# A nanobody against the helical face of 3-hydroxybutyryl-CoA dehydrogenase

A glutamate beside a patch of leucines marks this site on Geobacillus 3-hydroxybutyryl-CoA dehydrogenase, putting charge and hydrophobic surface side by side. The binder is a 117-residue nanobody, numbered sequentially rather than by an antibody scheme. All structures and binding verdicts here are predictions, untested by experiment.

Target sequence: MAETIAVIGAGVMGSGIAQTAAMAGKTVHFYDVSETALQNGLASVEKSLRRFVKAGQLSEQEAEAALGRIRPATGSARRSFCASSLKPGI

Starting nanobody: QVQLQESGGGLVEAGGSLRLSCLGSGLFSTISRMGWFRQAPGKEREFVASIRLSFRTANYADSVKGRFTISRDNAKNTVYLQMSSLKPEDTAVYYCAGTSLSGRPVWGQGTQVTVSS

A model of the two together, with the target as the first chain:
Amino acid sequence: MAETIAVIGAGVMGSGIAQTAAMAGKTVHFYDVSETALQNGLASVEKSLRRFVKAGQLSEQEAEAALGRIRPATGSARRSFCASSLKPGI
Amino acid sequence: QVQLQESGGGLVEAGGSLRLSCLGSGLFSTISRMGWFRQAPGKEREFVASIRLSFRTANYADSVKGRFTISRDNAKNTVYLQMSSLKPEDTAVYYCAGTSLSGRPVWGQGTQVTVSS
Repeated sequence: MAETIAVIGAGVMGSGIAQTAAMAGKTVHFYDVSETALQNGLASVEKSLRRFVKAGQLSEQEAEAALGRIRPATGSARRSFCASSLKPGI
Repeated sequence: QVQLQESGGGLVEAGGSLRLSCLGSGLFSTISRMGWFRQAPGKEREFVASIRLSFRTANYADSVKGRFTISRDNAKNTVYLQMSSLKPEDTAVYYCAGTSLSGRPVWGQGTQVTVSS
């Protein structure tokens, strides 16, 4: 069963930690009080994963799986949409 | 602000093919995943297919796997749904949708697909 971790803060360090854990197969609850900071942090992770794909270090499927393991939340109890929110049940 | 416009719907015979297009405009760079949903009269809107724009990884509803293909055009803000081996059960209004990485959706107005037997 894959491990789950929490990352508090979507700045440069937090986004890097989230990416590394997700690439290692961990589910990451990725928190920030700012929706904008979360969006920016996730965008930087997506860009970094795309570079890994272009360099041949990840497949497209591996990058999608890694990104999907990152579950963003703003620190409220409100449910967040996942990166695959265009699927039933999101 | 992002706006999505579907096109390509119409009437087609069972066994036929049709290609839907979804053109995005506005702040399209904020959209990470796009997809298609459909709604038949008296039924709930259901997921059809989606694609991650940057990775091109696709997901499909079981009912359309092997018959429908989602793709994107990098040169245009456009996503396509190629529908093949169409059945009367595929008759619905098809909606394009897009989401940011934080999961905020935007919807198009819909395009009618009618599959006659």

The glutamate is target E46, which hydrogen-bonds to the binder's S32 and S54. Binder F55 and L101 cover the neighboring leucines, R33 and R52 form salt bridges with target E64, and R104 pairs with target E35. Each design mutates the current lead, initially this nanobody, and is compared with it.

## The leucine patch and its rim

Design 1, G35S with L101F, is inferior by the score. CDR1's G35 only grazes target L86, while CDR3's L101 lies against target L42, A43, E46 and L67. The variant cannot be placed reliably; a phenyl ring may fit poorly there, but either mutation could be responsible.

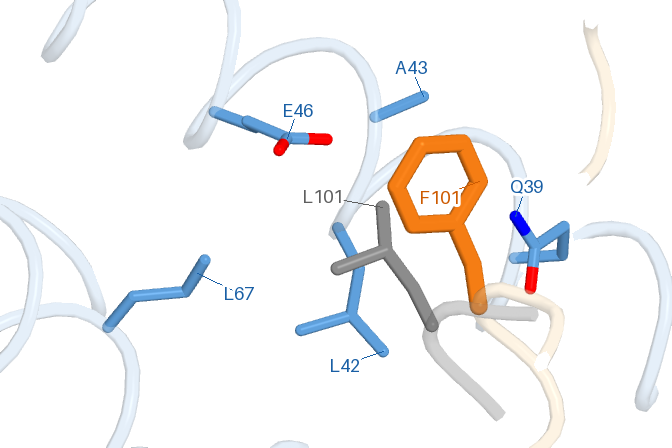
L101F overlaid on the earlier pose near target L42, A43, E46 and L67, with the old side chain gray, the new one orange and target residues blue. These views use one predicted model apiece and draw its polar contacts as dashes; only those that persist from model to model count as bonds in the text.

Design 2 combines T57M and S100Y and is expected to hurt. CDR2's T57 touches target E60 and hydrogen-bonds to E64, a bond methionine's side chain cannot make. Tyrosine adds bulk in CDR3 where serine brushes target Q39. No dependable pose emerges to distinguish these effects.

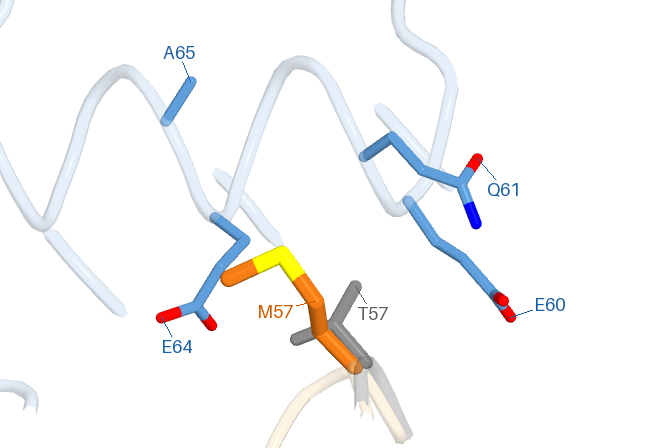
T57M overlaid on the earlier pose beside target E60 and E64.

With R33M and S100E, design 3 is less likely to bind, by the model. Its pose is uncertain, but methionine cannot keep CDR1's salt bridge to target E64, and glutamate brings negative charge toward an already acidic face.

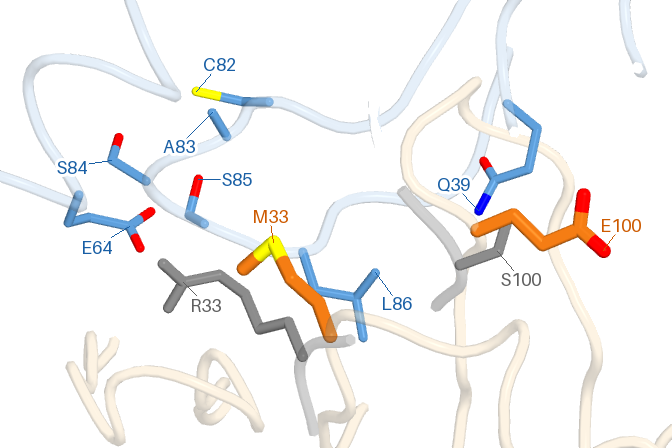
R33M and S100E with target Q39, E64 and L86.

T57V and L101A, in design 4, are predicted to destabilize the complex. Valine removes the hydroxyl near target E64, and alanine would cover much less of target L42 and L67. With the binding geometry unresolved, lost burial is only a plausible cause.

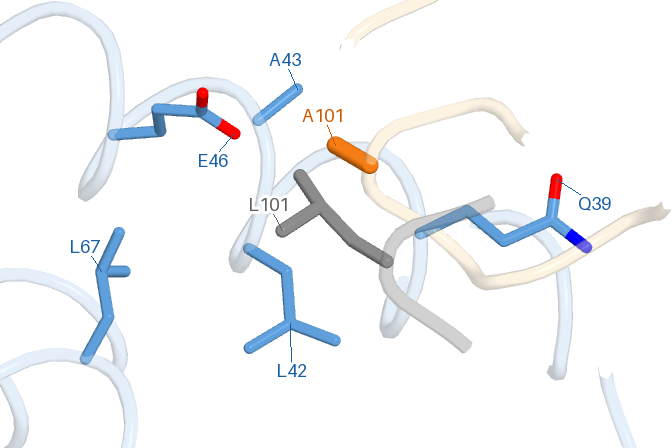
L101A near target L42, A43, E46 and L67.

Design 5 carries R33Y and F55W and is expected to reduce affinity. Tyrosine gives up the charge facing target E64, while tryptophan enlarges the CDR2 ring lying among target L49, R50, A63 and L67. The model settles on no clear pose, and neither mutation can be judged separately.

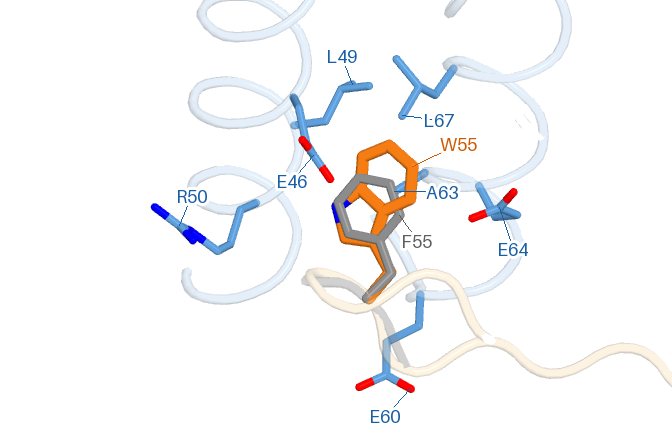
F55W overlaid on the earlier pose among target L49, R50, A63 and L67.

## CDR3 and the edge around target Q39

Design 6, S100R with P105I, scores as inferior. Binder S100 only skims target Q39 and P105 has no persistent partner, so the old contacts do not explain the result, and the new placement is unreliable.

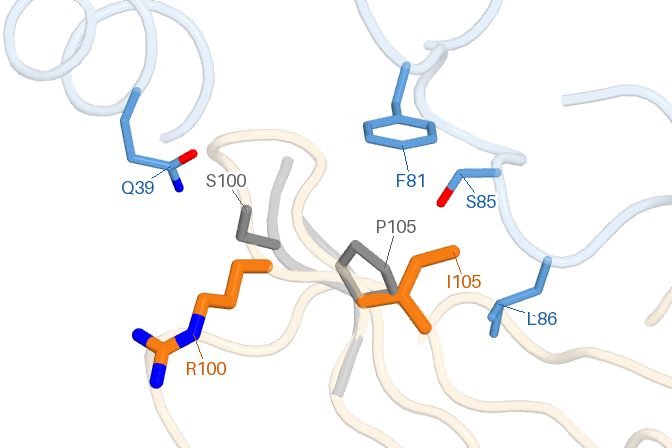
S100R and P105I overlaid on the earlier pose near target Q39, F81 and L86.

T99R, S102V and P105E together make design 7 far more likely to bind, by the model. Valine trades serine's hydrogen bonds to target E35 and Q39 for packing against E35, L38 and Q39. Binder R99 keeps the contact with target L86, and E105 only grazes the target's tail. Binder R104 adds packing against target E35, while S32 loses its bond to target E46. Nonpolar burial at 102 may explain the gain, though no mutation is isolated. All three carry forward in the current lead.

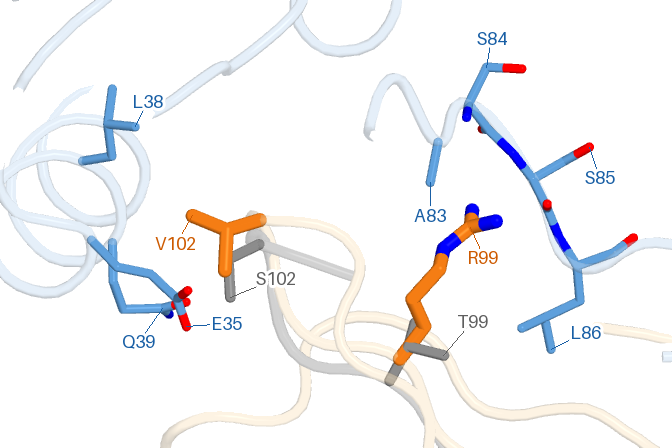
S102V and T99R with target E35, L38, Q39 and L86.

## CDR2 and the target's glutamates

Design 8 introduces T30L and F55W and is predicted to stabilize the complex greatly. CDR1's leucine rests against target Q39, which threonine only brushed. Tryptophan keeps most of phenylalanine's contacts, reaches target E60 and hydrogen-bonds to E64, as an indole NH can and a phenyl ring cannot. The pose shifts, and binder R52 gains a salt bridge to target E46. This becomes the current lead, suggesting that design 5 suffered from R33Y or its different background.

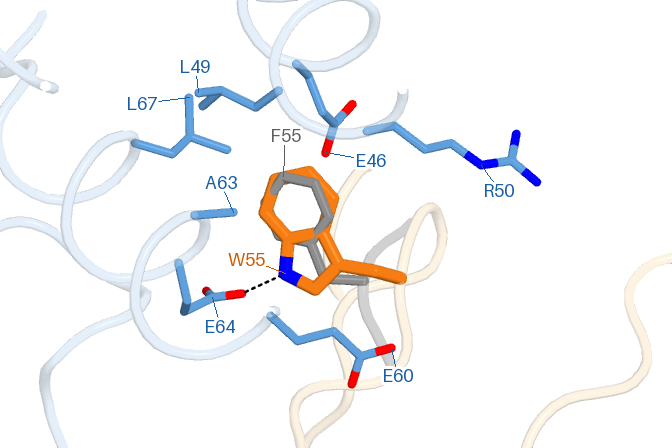
F55W among target E46, L49, R50, E60, E64 and L67.

For design 9, W55F, R56G and T57V leave expected affinity about unchanged. Phenylalanine loses the hydrogen bond to target E64, and binder R52 loses its bridge to target E46. Glycine removes a marginal contact with target E60, which valine now touches alongside E64. Losses and gains may cancel; the current lead stays.

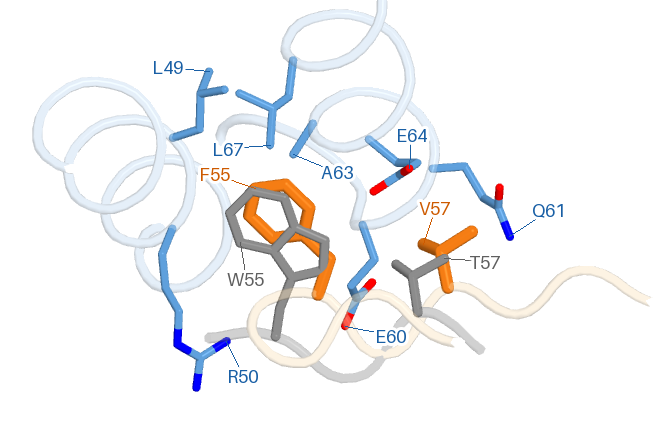
W55F and T57V near target L49, R50, E60, E64 and L67.

Design 10, R33N with L101Y, is far inferior by the score. Asparagine makes no lasting contact, forfeiting the salt bridge to target E64. Tyrosine hydrogen-bonds to target E46 but leaves L67, and binder W55 loses its bond to target E64. The new polar contact apparently cannot repay these losses.

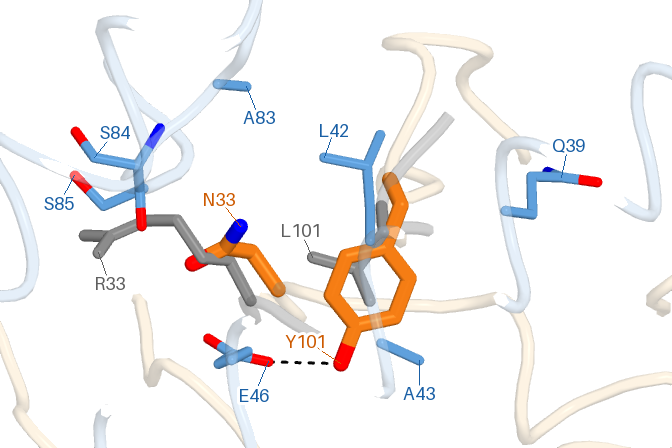
L101Y and R33N with target L42, A43, E46 and S85.

R52Y and R104L, in design 11, are expected to reduce affinity sharply. Binder R52 bridges target E46 and E64, and R104 pairs with target E35. Neither neutral replacement can form a salt bridge, which probably explains why no credible pose is found.

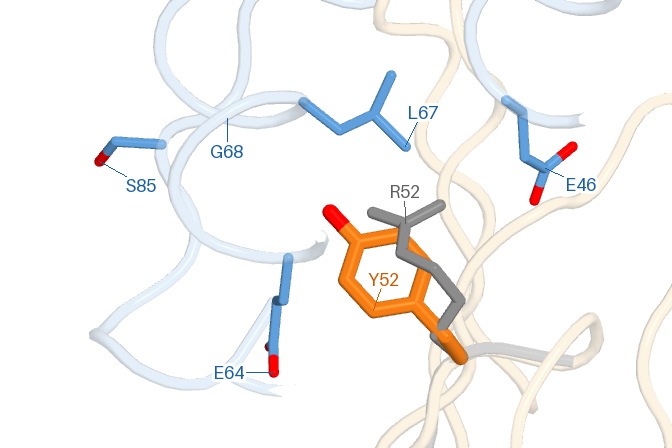
R52Y near target E46, E64 and L67.

## The periphery and the target's tail

Design 12 brings W55F, R99E and V102I and is expected to hurt. Phenylalanine again lacks the bond to target E64, while isoleucine touches the same residues as valine. Position 99 switches its backbone partner from target I90 to F81, and in the shifted pose binder F37 and F47 lose their contacts with the tail. Either the smaller ring or this rearrangement could contribute.

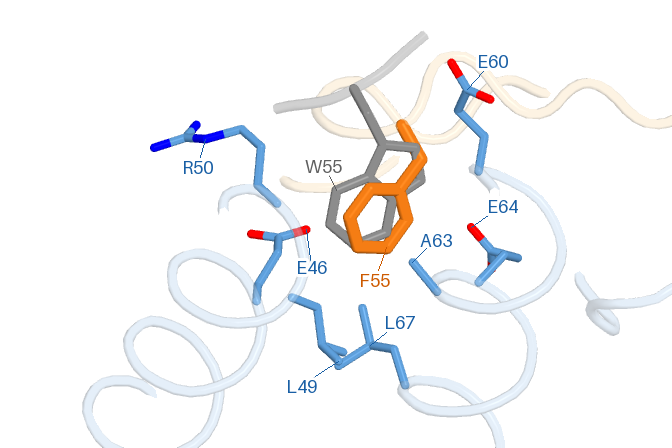
W55F among target E46, L49, R50, E60, E64 and L67.

With L30Y, G98T and S100A, design 13 is much less likely to bind, by the model. Binder L30 lies against target Q39, whereas G98 and S100 only skim target I90 and Q39, respectively. Added bulk at 30 or 98 might disturb the loops, but the pose is too uncertain to tell.

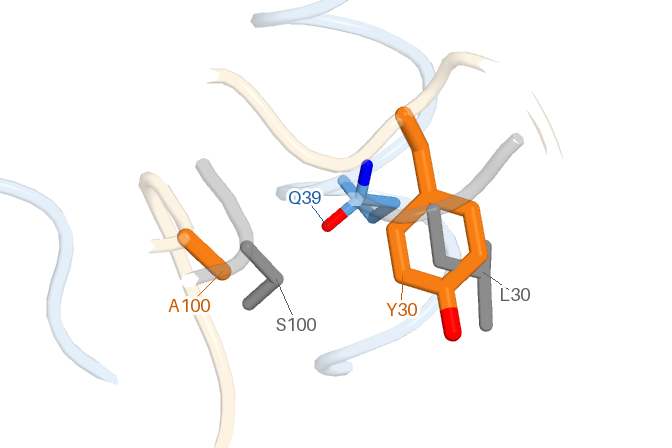
L30Y and S100A overlaid on the earlier pose near target Q39.

Design 14 pairs S54R with V102I and is predicted to destabilize the complex severely. Arginine turns serine's hydrogen bond to target E46 into a salt bridge, and isoleucine extends to target P72. Binder F47 loses contact with target G89, and R104 loses its packing against target E35. These modest losses hardly explain the drop, but new contacts evidently do not guarantee improvement.

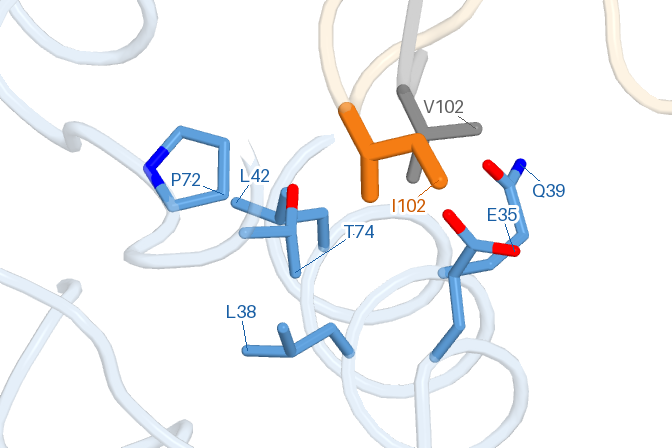
V102I beside target E35, L38, Q39 and P72.

R56G and T57V make design 15 superior by the score. Glycine drops arginine's faint contact with target E60, while valine lies against both E60 and E64, probably using their aliphatic stems. The pose shifts, and binder S54 loses its backbone bond to target R50. Design 9 differs only in having F55 and shows no gain, so tryptophan is favored in this background. Both mutations join the current lead.

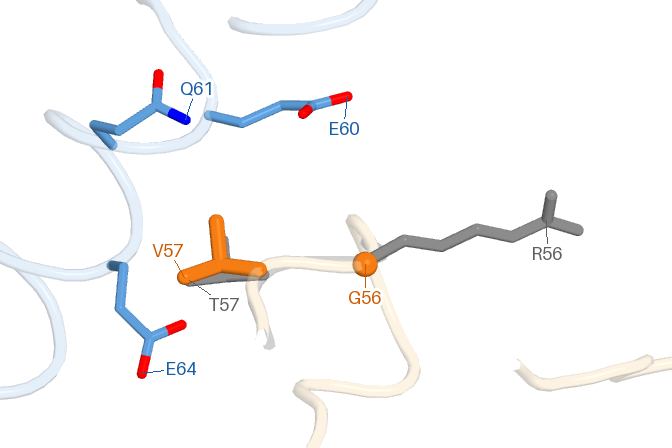
T57V and R56G near target E60, Q61 and E64.

Design 16, L30I with S50G, is expected to hurt badly. The nanobody adopts a different pose, with position 30 meeting target E60 instead of Q39. In CDR2, G50 grazes target I90 where serine had no regular partner. Altered branching or backbone flexibility could be responsible. Neither mutation is kept.

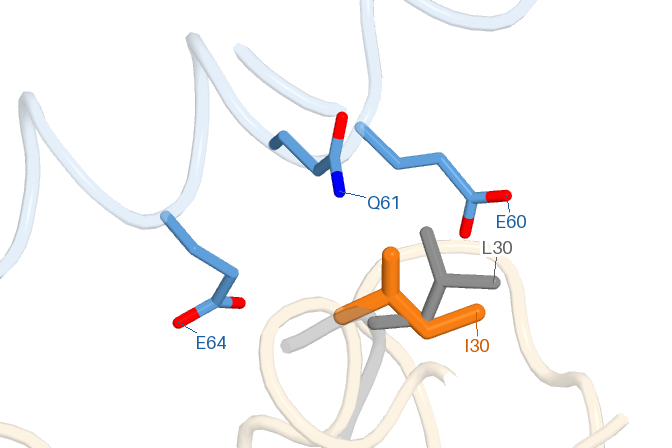
L30I near target E60, Q61 and E64, with the old binder overlaid on the new pose.

## What the target wants

The best overall is design 15, carrying T30L, F55W, R56G, T57V, T99R, S102V and P105E. Its interface is confidently modelled, and it is far superior to the start by the score.

Final nanobody: QVQLQESGGGLVEAGGSLRLSCLGSGLFSLISRMGWFRQAPGKEREFVASIRLSWGVANYADSVKGRFTISRDNAKNTVYLQMSSLKPEDTAVYYCAGRSLVGREVWGQGTQVTVSS

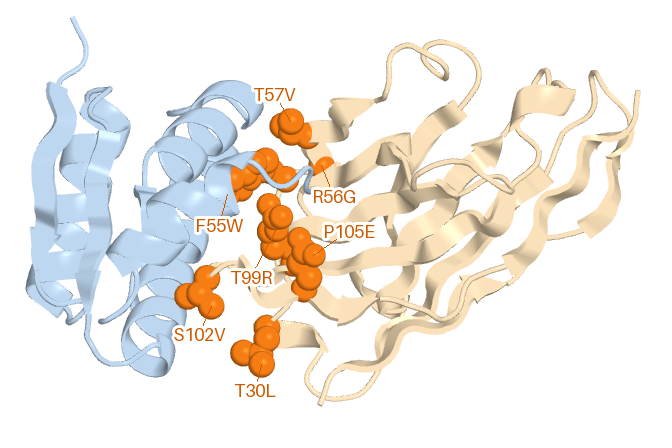
The final complex, with the target pale blue, the binder pale orange and side chains that differ from the start as orange spheres.

The predictions favor a hydrophobic center ringed by partners for glutamates. Binder W55 covers target L49, R50, A63 and L67 while bonding to E64, and L101 covers target L42, A43 and L67. Binder R33, R52 and R104 supply positive charge for target E64, E46 and E35, while the small hydroxyl side chains of S32 and S54 bond to target E46. At the edges, the favored residues are aliphatic: binder L30 against target Q39, V57 against target E60 and E64, and V102 against target E35, L38 and Q39.

The predictions argue against removing those three arginines, replacing L101 with alanine or an aromatic, or enlarging S54 and V102, although each such mutation comes with others and shares the blame. Contacts with the target's tail shift between designs and look like a poor foundation.